User: The target is the bacterial cold shock-like protein CspA: MTTSTQTGTVKFFNATKGFGFIAPQDGSKDVFVHISAVERAGLGTLNENQKVSFDTERGDNGKISATNLKAL

The starting nanobody is: QVQLVESGGGLVQPGGSLRLSCAASGFTVRTNDMGWFRQDPGKEREFVAALFSDGGSTAYADSVKGRFTISRDNAKNTLYLQMNNPKPEDTAVYYCARLSVTYDNGRAQLDEYWGQGTQVTVSS

Computed backbone of the complex, before any changes:
Amino acid sequence: MTTSTQTGTVKFFNATKGFGFIAPQDGSKDVFVHISAVERAGLGTLNENQKVSFDTERGDNGKISATNLKAL
Amino acid sequence: QVQLVESGGGLVQPGGSLRLSCAASGFTVRTNDMGWFRQDPGKEREFVAALFSDGGSTAYADSVKGRFTISRDNAKNTLYLQMNNPKPEDTAVYYCARLSVTYDNGRAQLDEYWGQGTQVTVSS
Repeated sequence: MTTSTQTGTVKFFNATKGFGFIAPQDGSKDVFVHISAVERAGLGTLNENQKVSFDTERGDNGKISATNLKAL
Repeated sequence: QVQLVESGGGLVQPGGSLRLSCAASGFTVRTNDMGWFRQDPGKEREFVAALFSDGGSTAYADSVKGRFTISRDNAKNTLYLQMNNPKPEDTAVYYCARLSVTYDNGRAQLDEYWGQGTQVTVSS
């Protein structure tokens, strides 16, 4: 059972640099995703235009990152 | 101190071309991940293109693929966005950014350093 706050589409993911952006389906601000979150989800990598569900978490400087990723 | 100054914006006709420049100081463009973003009034800022330090690989938003090209001039420490065949939907303020992954308590987060932006208007 998936409990997620958002769905979106991967705009890009550079596995060598270890990060990318997800465009939320609702048109809100693009969300940073780091390779550590991808690996934690058991996904290996992300592909351009891949659909995912995800939660967001706020860091110390108010920065938002994707977490709890699932492939759709 | 870090500074990014965008220039080259203006009015362009559909099907024309325009080149945006981003002069950087306080750091070296070649060794940093760089990007272009854009924002319409009342909308969120969106990713347009990135040029990565890992040998110069690039990424583009689908909406600009084949039309826009990101590049840099290392001698001038300047990032470029070549906008070919612009469309009215490309009208926005375009921002140059340095993109850094930083770690706080073992958590990766993105630290974006933005310029002030340059307006591009594509006539309809």

Where does it sit?

Expert: On a β-sheet face where the target's Phe12, Phe19, Phe21, Phe32 and His34 are bordered by charged residues, including Lys17, Arg40, Glu57 and Lys63. All structures and binding effects here are computed, not measured. Numbering runs sequentially along each chain, not by an antibody scheme.

User: Is the binder's Asp54→Gln with Ala108→Leu a gain-of-affinity pair?

Expert: No, predicted affinity falls sharply. Asp54 in CDR2 lay against the target's Thr16 and Lys17, and Ala108 in CDR3 against its His34. The variant cannot be placed reliably, so neither edit can be singled out.

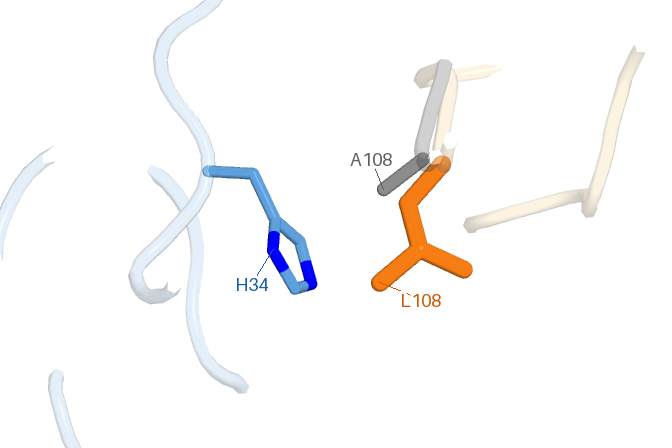
Ala108→Leu beside the target's His34, with the old side chain gray, the new one orange and target residues blue. Throughout, dashed lines are the polar contacts of just the one model drawn; the text follows the consensus of the predictions, so the two can differ.

User: Is Ser53→Trp with Ala108→Phe neutral for binding?

Expert: No, it is predicted to be detrimental. Phe108 keeps the target's His34 and reaches its Ser36, but Trp53 in CDR2 only grazes target Lys17, to which serine hydrogen-bonded. That lost bond may contribute, although the binder's Asp54 gains a salt bridge to the same lysine.

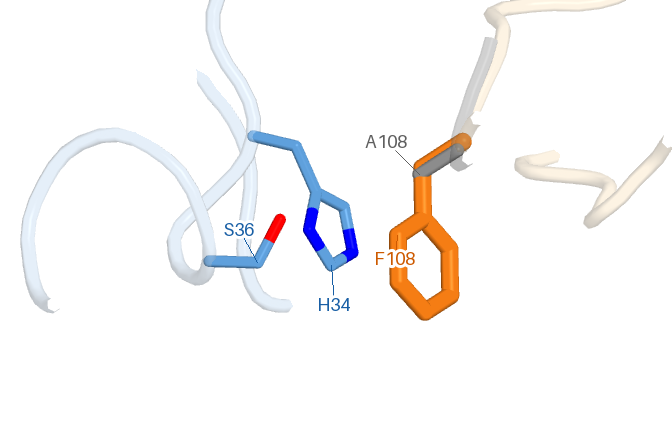
Ala108→Phe with the target's His34 and Ser36.

User: Tell me what Gln109→Trp with Glu112→Asp does to affinity.

Expert: It raises predicted affinity, and this variant becomes the current lead. In CDR3, Gln109 only brushed the target, whereas the broad tryptophan ring lies against target residues Glu57 to Gly59 and Lys63 to Ser65. Asp112 retains the salt bridge to target Lys63, and the binder's Leu110 gains a backbone hydrogen bond to that residue. The added packing is a plausible cause, but the edits come together.

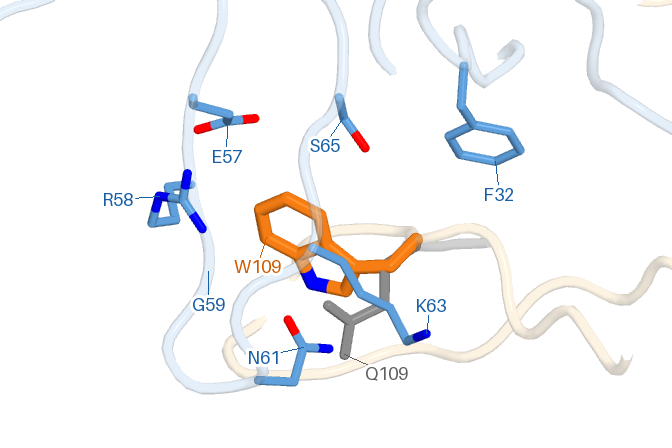
Gln109→Trp with target residues including Glu57, Arg58, Gly59, Lys63 and Ser65.

User: Does Arg107→His with Leu110→Ile make the binder stick better?

Expert: No, modelled binding is worse. His107 still touches target Glu57 but lacks arginine's salt bridge to it. Ile110 keeps target Phe32 while losing Phe21 and the backbone bond to Lys63. Either CDR3 edit could be responsible.

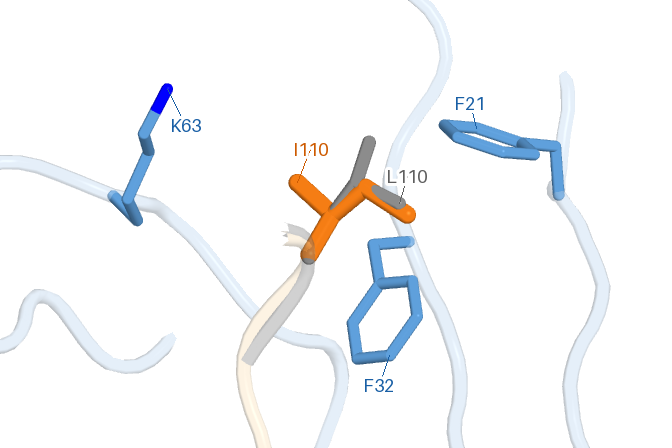
Leu110→Ile with the target's Phe21, Phe32 and Lys63.

User: Is Ser53→Tyr with Val101→Ile a gain in affinity?

Expert: No, it reduces predicted affinity. Another bulky ring at 53 gives up the hydrogen bond to target Lys17. In CDR3, Ile101 keeps the target's Phe19 and Phe32, but both it and the binder's Tyr103 lose target His34. The larger branch may displace the loop, though its effect is not isolated.

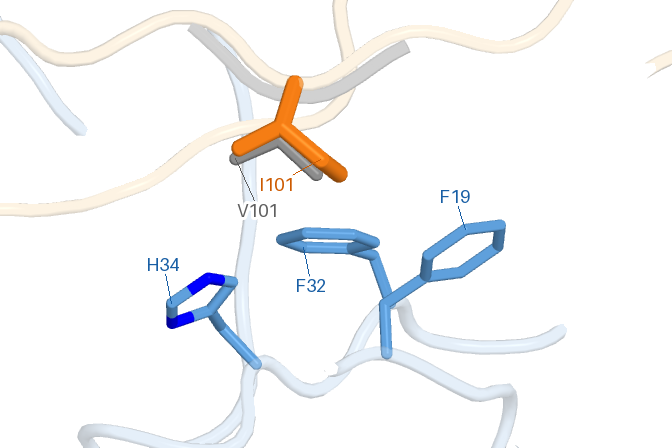
Val101→Ile with the target's Phe19, Phe32 and His34.

User: Is Asp112→Ser a neutral change?

Expert: Yes, it is predicted to be about neutral, and Asp112 stays. The salt bridge to target Lys63 disappears, as does Leu110's backbone bond to it. Exposed ion pairs often add little because water solvates the separated charges well, which may apply here.

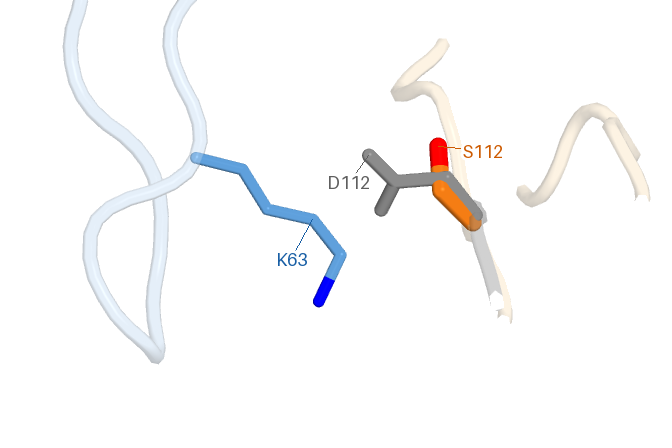
Asp112→Ser near the target's Lys63.

User: What does Phe52→Ile with Tyr103→Pro do to affinity?

Expert: It greatly lowers predicted affinity. Phe52 in CDR2 rested against the target's Phe12, Asn14, Lys17 and Phe19; isoleucine reaches only the last two. Pro103 loses tyrosine's packing and hydrogen bond with target His34, and may also bend CDR3. The blame cannot be divided between them.

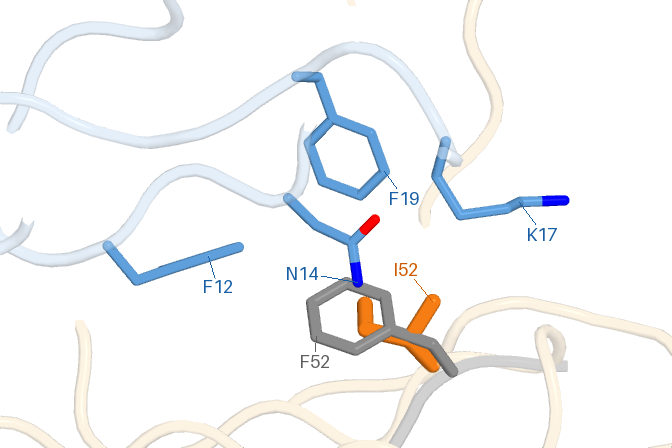
Phe52→Ile with the target's Phe12, Asn14, Lys17 and Phe19.

User: Does Trp109→Ser improve binding?

Expert: No, predicted binding weakens. Serine hydrogen-bonds to target Asn61 but leaves the stretches around Gly59 and Ile64 uncovered, and Leu110's backbone bond goes too. This single edit supports the idea that tryptophan's broad surface helped earlier.

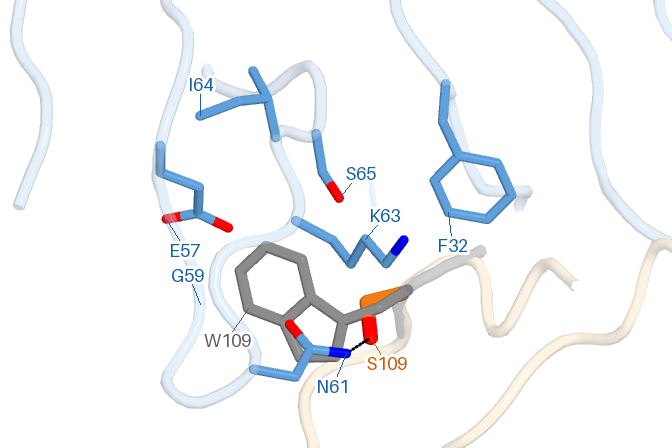
Trp109→Ser with target residues including Glu57, Gly59, Asn61, Lys63 and Ile64.

User: Does Phe52→Thr with Asp54→Asn bring a gain in affinity?

Expert: No, computed affinity drops steeply. Thr52 gives up the ring's packing and just skims target Asn14, while Asn54 loses hold of target Thr16 and Lys17. The binder's Ala50 moves against target Phe12, but apparently cannot compensate for the combined CDR2 losses.

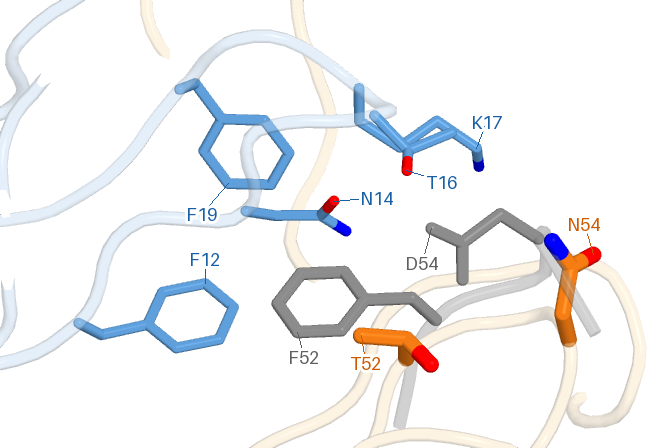
Phe52→Thr and Asp54→Asn with the target's Phe12, Asn14, Thr16, Lys17 and Phe19.

User: Is Thr102→Phe neutral as far as binding goes?

Expert: No, it is predicted to be beneficial and joins the current lead. Threonine made no lasting contact from this CDR3 position, whereas phenylalanine lies against the target's Asn61 and Lys63, whose long carbon chain can suit a ring. The binder's Asp104 also gains a hydrogen bond to Asn61. These gains seem to outweigh two lost bonds, from binder Asn105 to target Asp60 and from binder Leu110 to target Lys63.

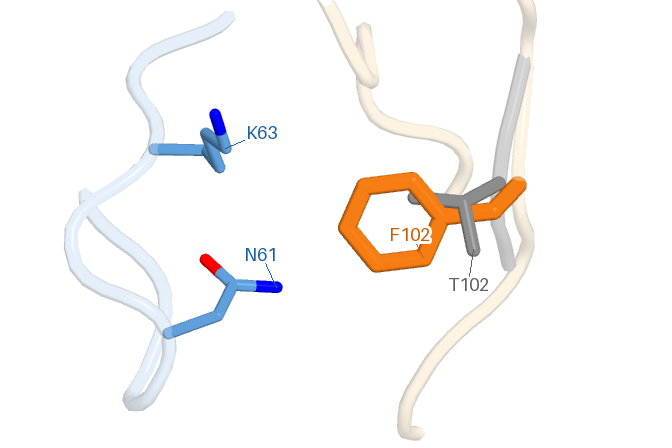
Thr102→Phe with the target's Asn61 and Lys63.

User: Tell me what Ser100→Gly with Asn105→Gly does to affinity.

Expert: It raises predicted affinity, and both edits are carried forward. Neither position holds a steady target contact before or after, so direct contacts do not explain it. The binder's Trp109 adds target Asn61, while Val101 loses target Phe19. Glycine allows unusual backbone angles, so CDR3 may settle more comfortably.

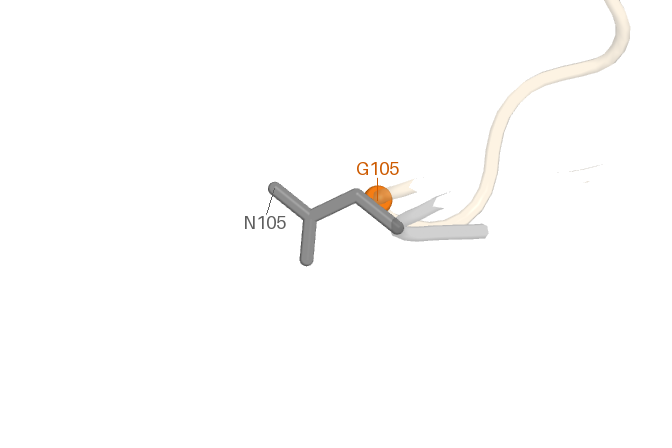
Asn105→Gly, with no target residue close enough to be drawn.

User: Does Phe52→Leu make the binder stick better?

Expert: No, modelled binding is much worse. Leucine keeps the target's Asn14, Lys17 and Phe19 but loses Phe12, which the binder's Ala50 now touches. With only one edit involved, this suggests that hydrophobicity alone cannot replace the ring's size and flat shape.

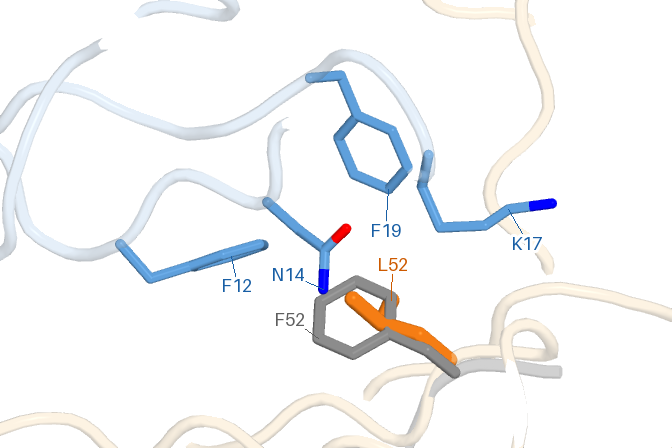
Phe52→Leu with the target's Phe12, Asn14, Lys17 and Phe19.

User: Is Leu99→Ile a gain-of-affinity substitution?

Expert: No, predicted affinity declines. Both side chains touch target Phe19, but the binder's Asp104 and Trp109 lose target Asn61, and Asp104 now sits near the like charge of target Asp60. Branching next to the backbone may shift the rest of CDR3.

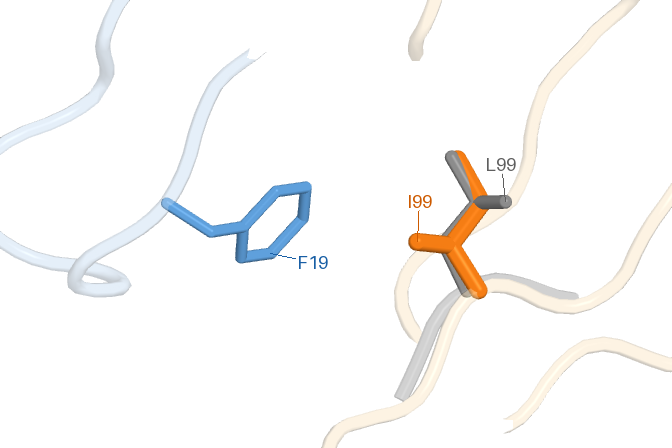
Leu99→Ile with the target's Phe19.

User: Is Arg107→Phe with Asp112→Glu neutral?

Expert: No, it is predicted to be highly detrimental. The old residues formed salt bridges with the target's Glu57 and Lys63, and the variant has no dependable binding mode to inspect. The starting design accommodated Glu112, so suspicion falls on Phe107, without proof.

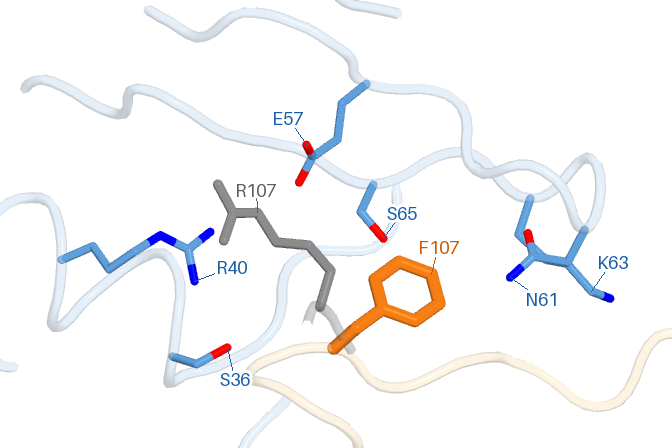
Arg107→Phe laid onto the earlier design's pose, with target residues including Arg40, Glu57 and Lys63.

User: What does Asp33→Gln do to affinity?

Expert: It leaves predicted affinity about the same, and Asp33 stays. From CDR1, glutamine still lies against the target's Lys17 and Phe19 but forms no salt bridge to Lys17. That charge pairing appears dispensable.

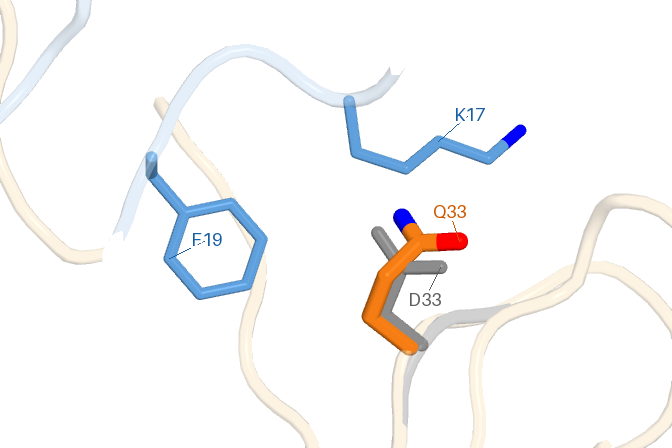
Asp33→Gln with the target's Lys17 and Phe19.

User: Does Arg107→Asp help the binder hold on?

Expert: No, predicted binding is far weaker. Arginine lay against the target's Arg40 and Glu57, forming a salt bridge with the latter despite the positive charge of the former. The shorter aspartate loses that packing and brings a negative charge near Glu57. Reach and positive charge probably both matter, consistent with the histidine and phenylalanine variants.

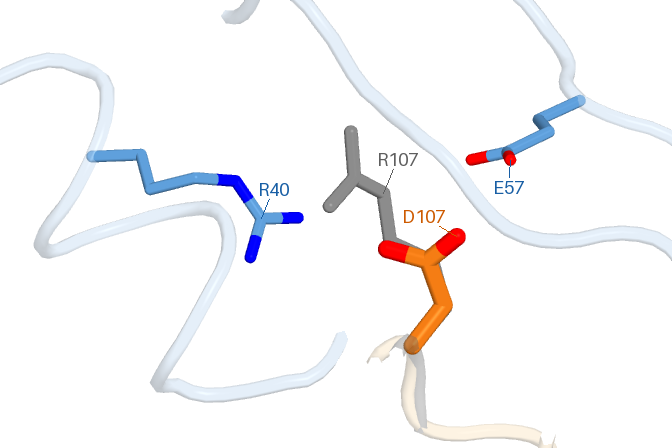
Arg107→Asp with the target's Arg40 and Glu57.

User: Is Phe52→His a gain in affinity?

Expert: No, predicted affinity falls heavily, and no credible pose emerges. Histidine is aromatic but smaller and more polar, so it presumably fits poorly between the target's Phe12 and Phe19, where phenylalanine packed.

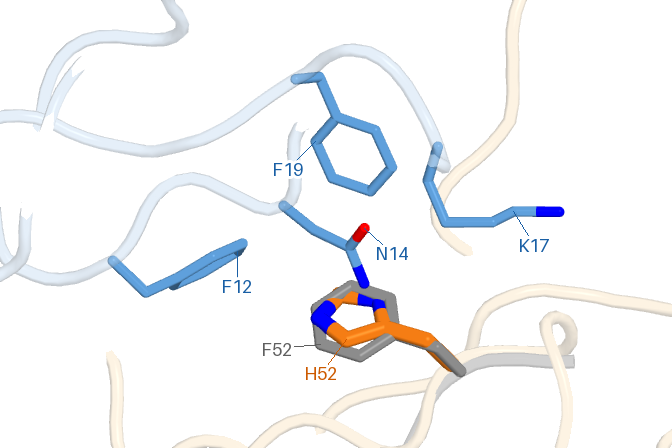
Phe52→His laid onto the earlier design's pose, with the target's Phe12, Asn14, Lys17 and Phe19.

User: Which design comes out best?

Expert: The one carrying Ser100→Gly, Thr102→Phe, Asn105→Gly, Gln109→Trp and Glu112→Asp, all in CDR3. It is predicted to bind far better than the start, with a confidently modelled interface.

Its sequence is: QVQLVESGGGLVQPGGSLRLSCAASGFTVRTNDMGWFRQDPGKEREFVAALFSDGGSTAYADSVKGRFTISRDNAKNTLYLQMNNPKPEDTAVYYCARLGVFYDGGRAWLDDYWGQGTQVTVSS

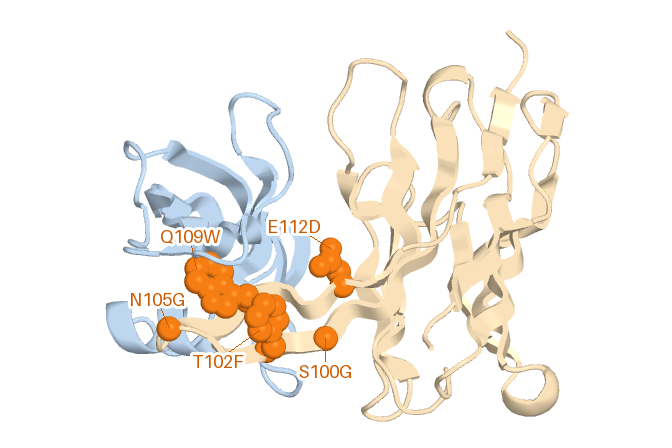
The final complex, with the target pale blue, the binder pale orange and side chains that differ from the start as orange spheres.

User: What does this target want from a binder?

Expert: The predictions favor broad nonpolar packing. Keep the binder's Phe52 against the target's Phe12 and Phe19, and place large rings at 102 and 109 around target Asn61 and Lys63. They also favor a long positive side chain at 107 facing target Glu57, leucine at 99, and the glycine pair at 100 and 105.

Binder Ser53, Asp54, Val101, Tyr103, Ala108 and Leu110 look worth keeping, though they change only in paired edits. Framework Phe37 and Phe47 also cover target aromatics but are untested. The salt bridges from binder positions 33 and 112 each seem optional.

The predictions argue against smaller or more polar residues at 52, an acid at 107, a small side chain at 109, isoleucine at 99 and, less certainly, bulky residues at 53 or 108.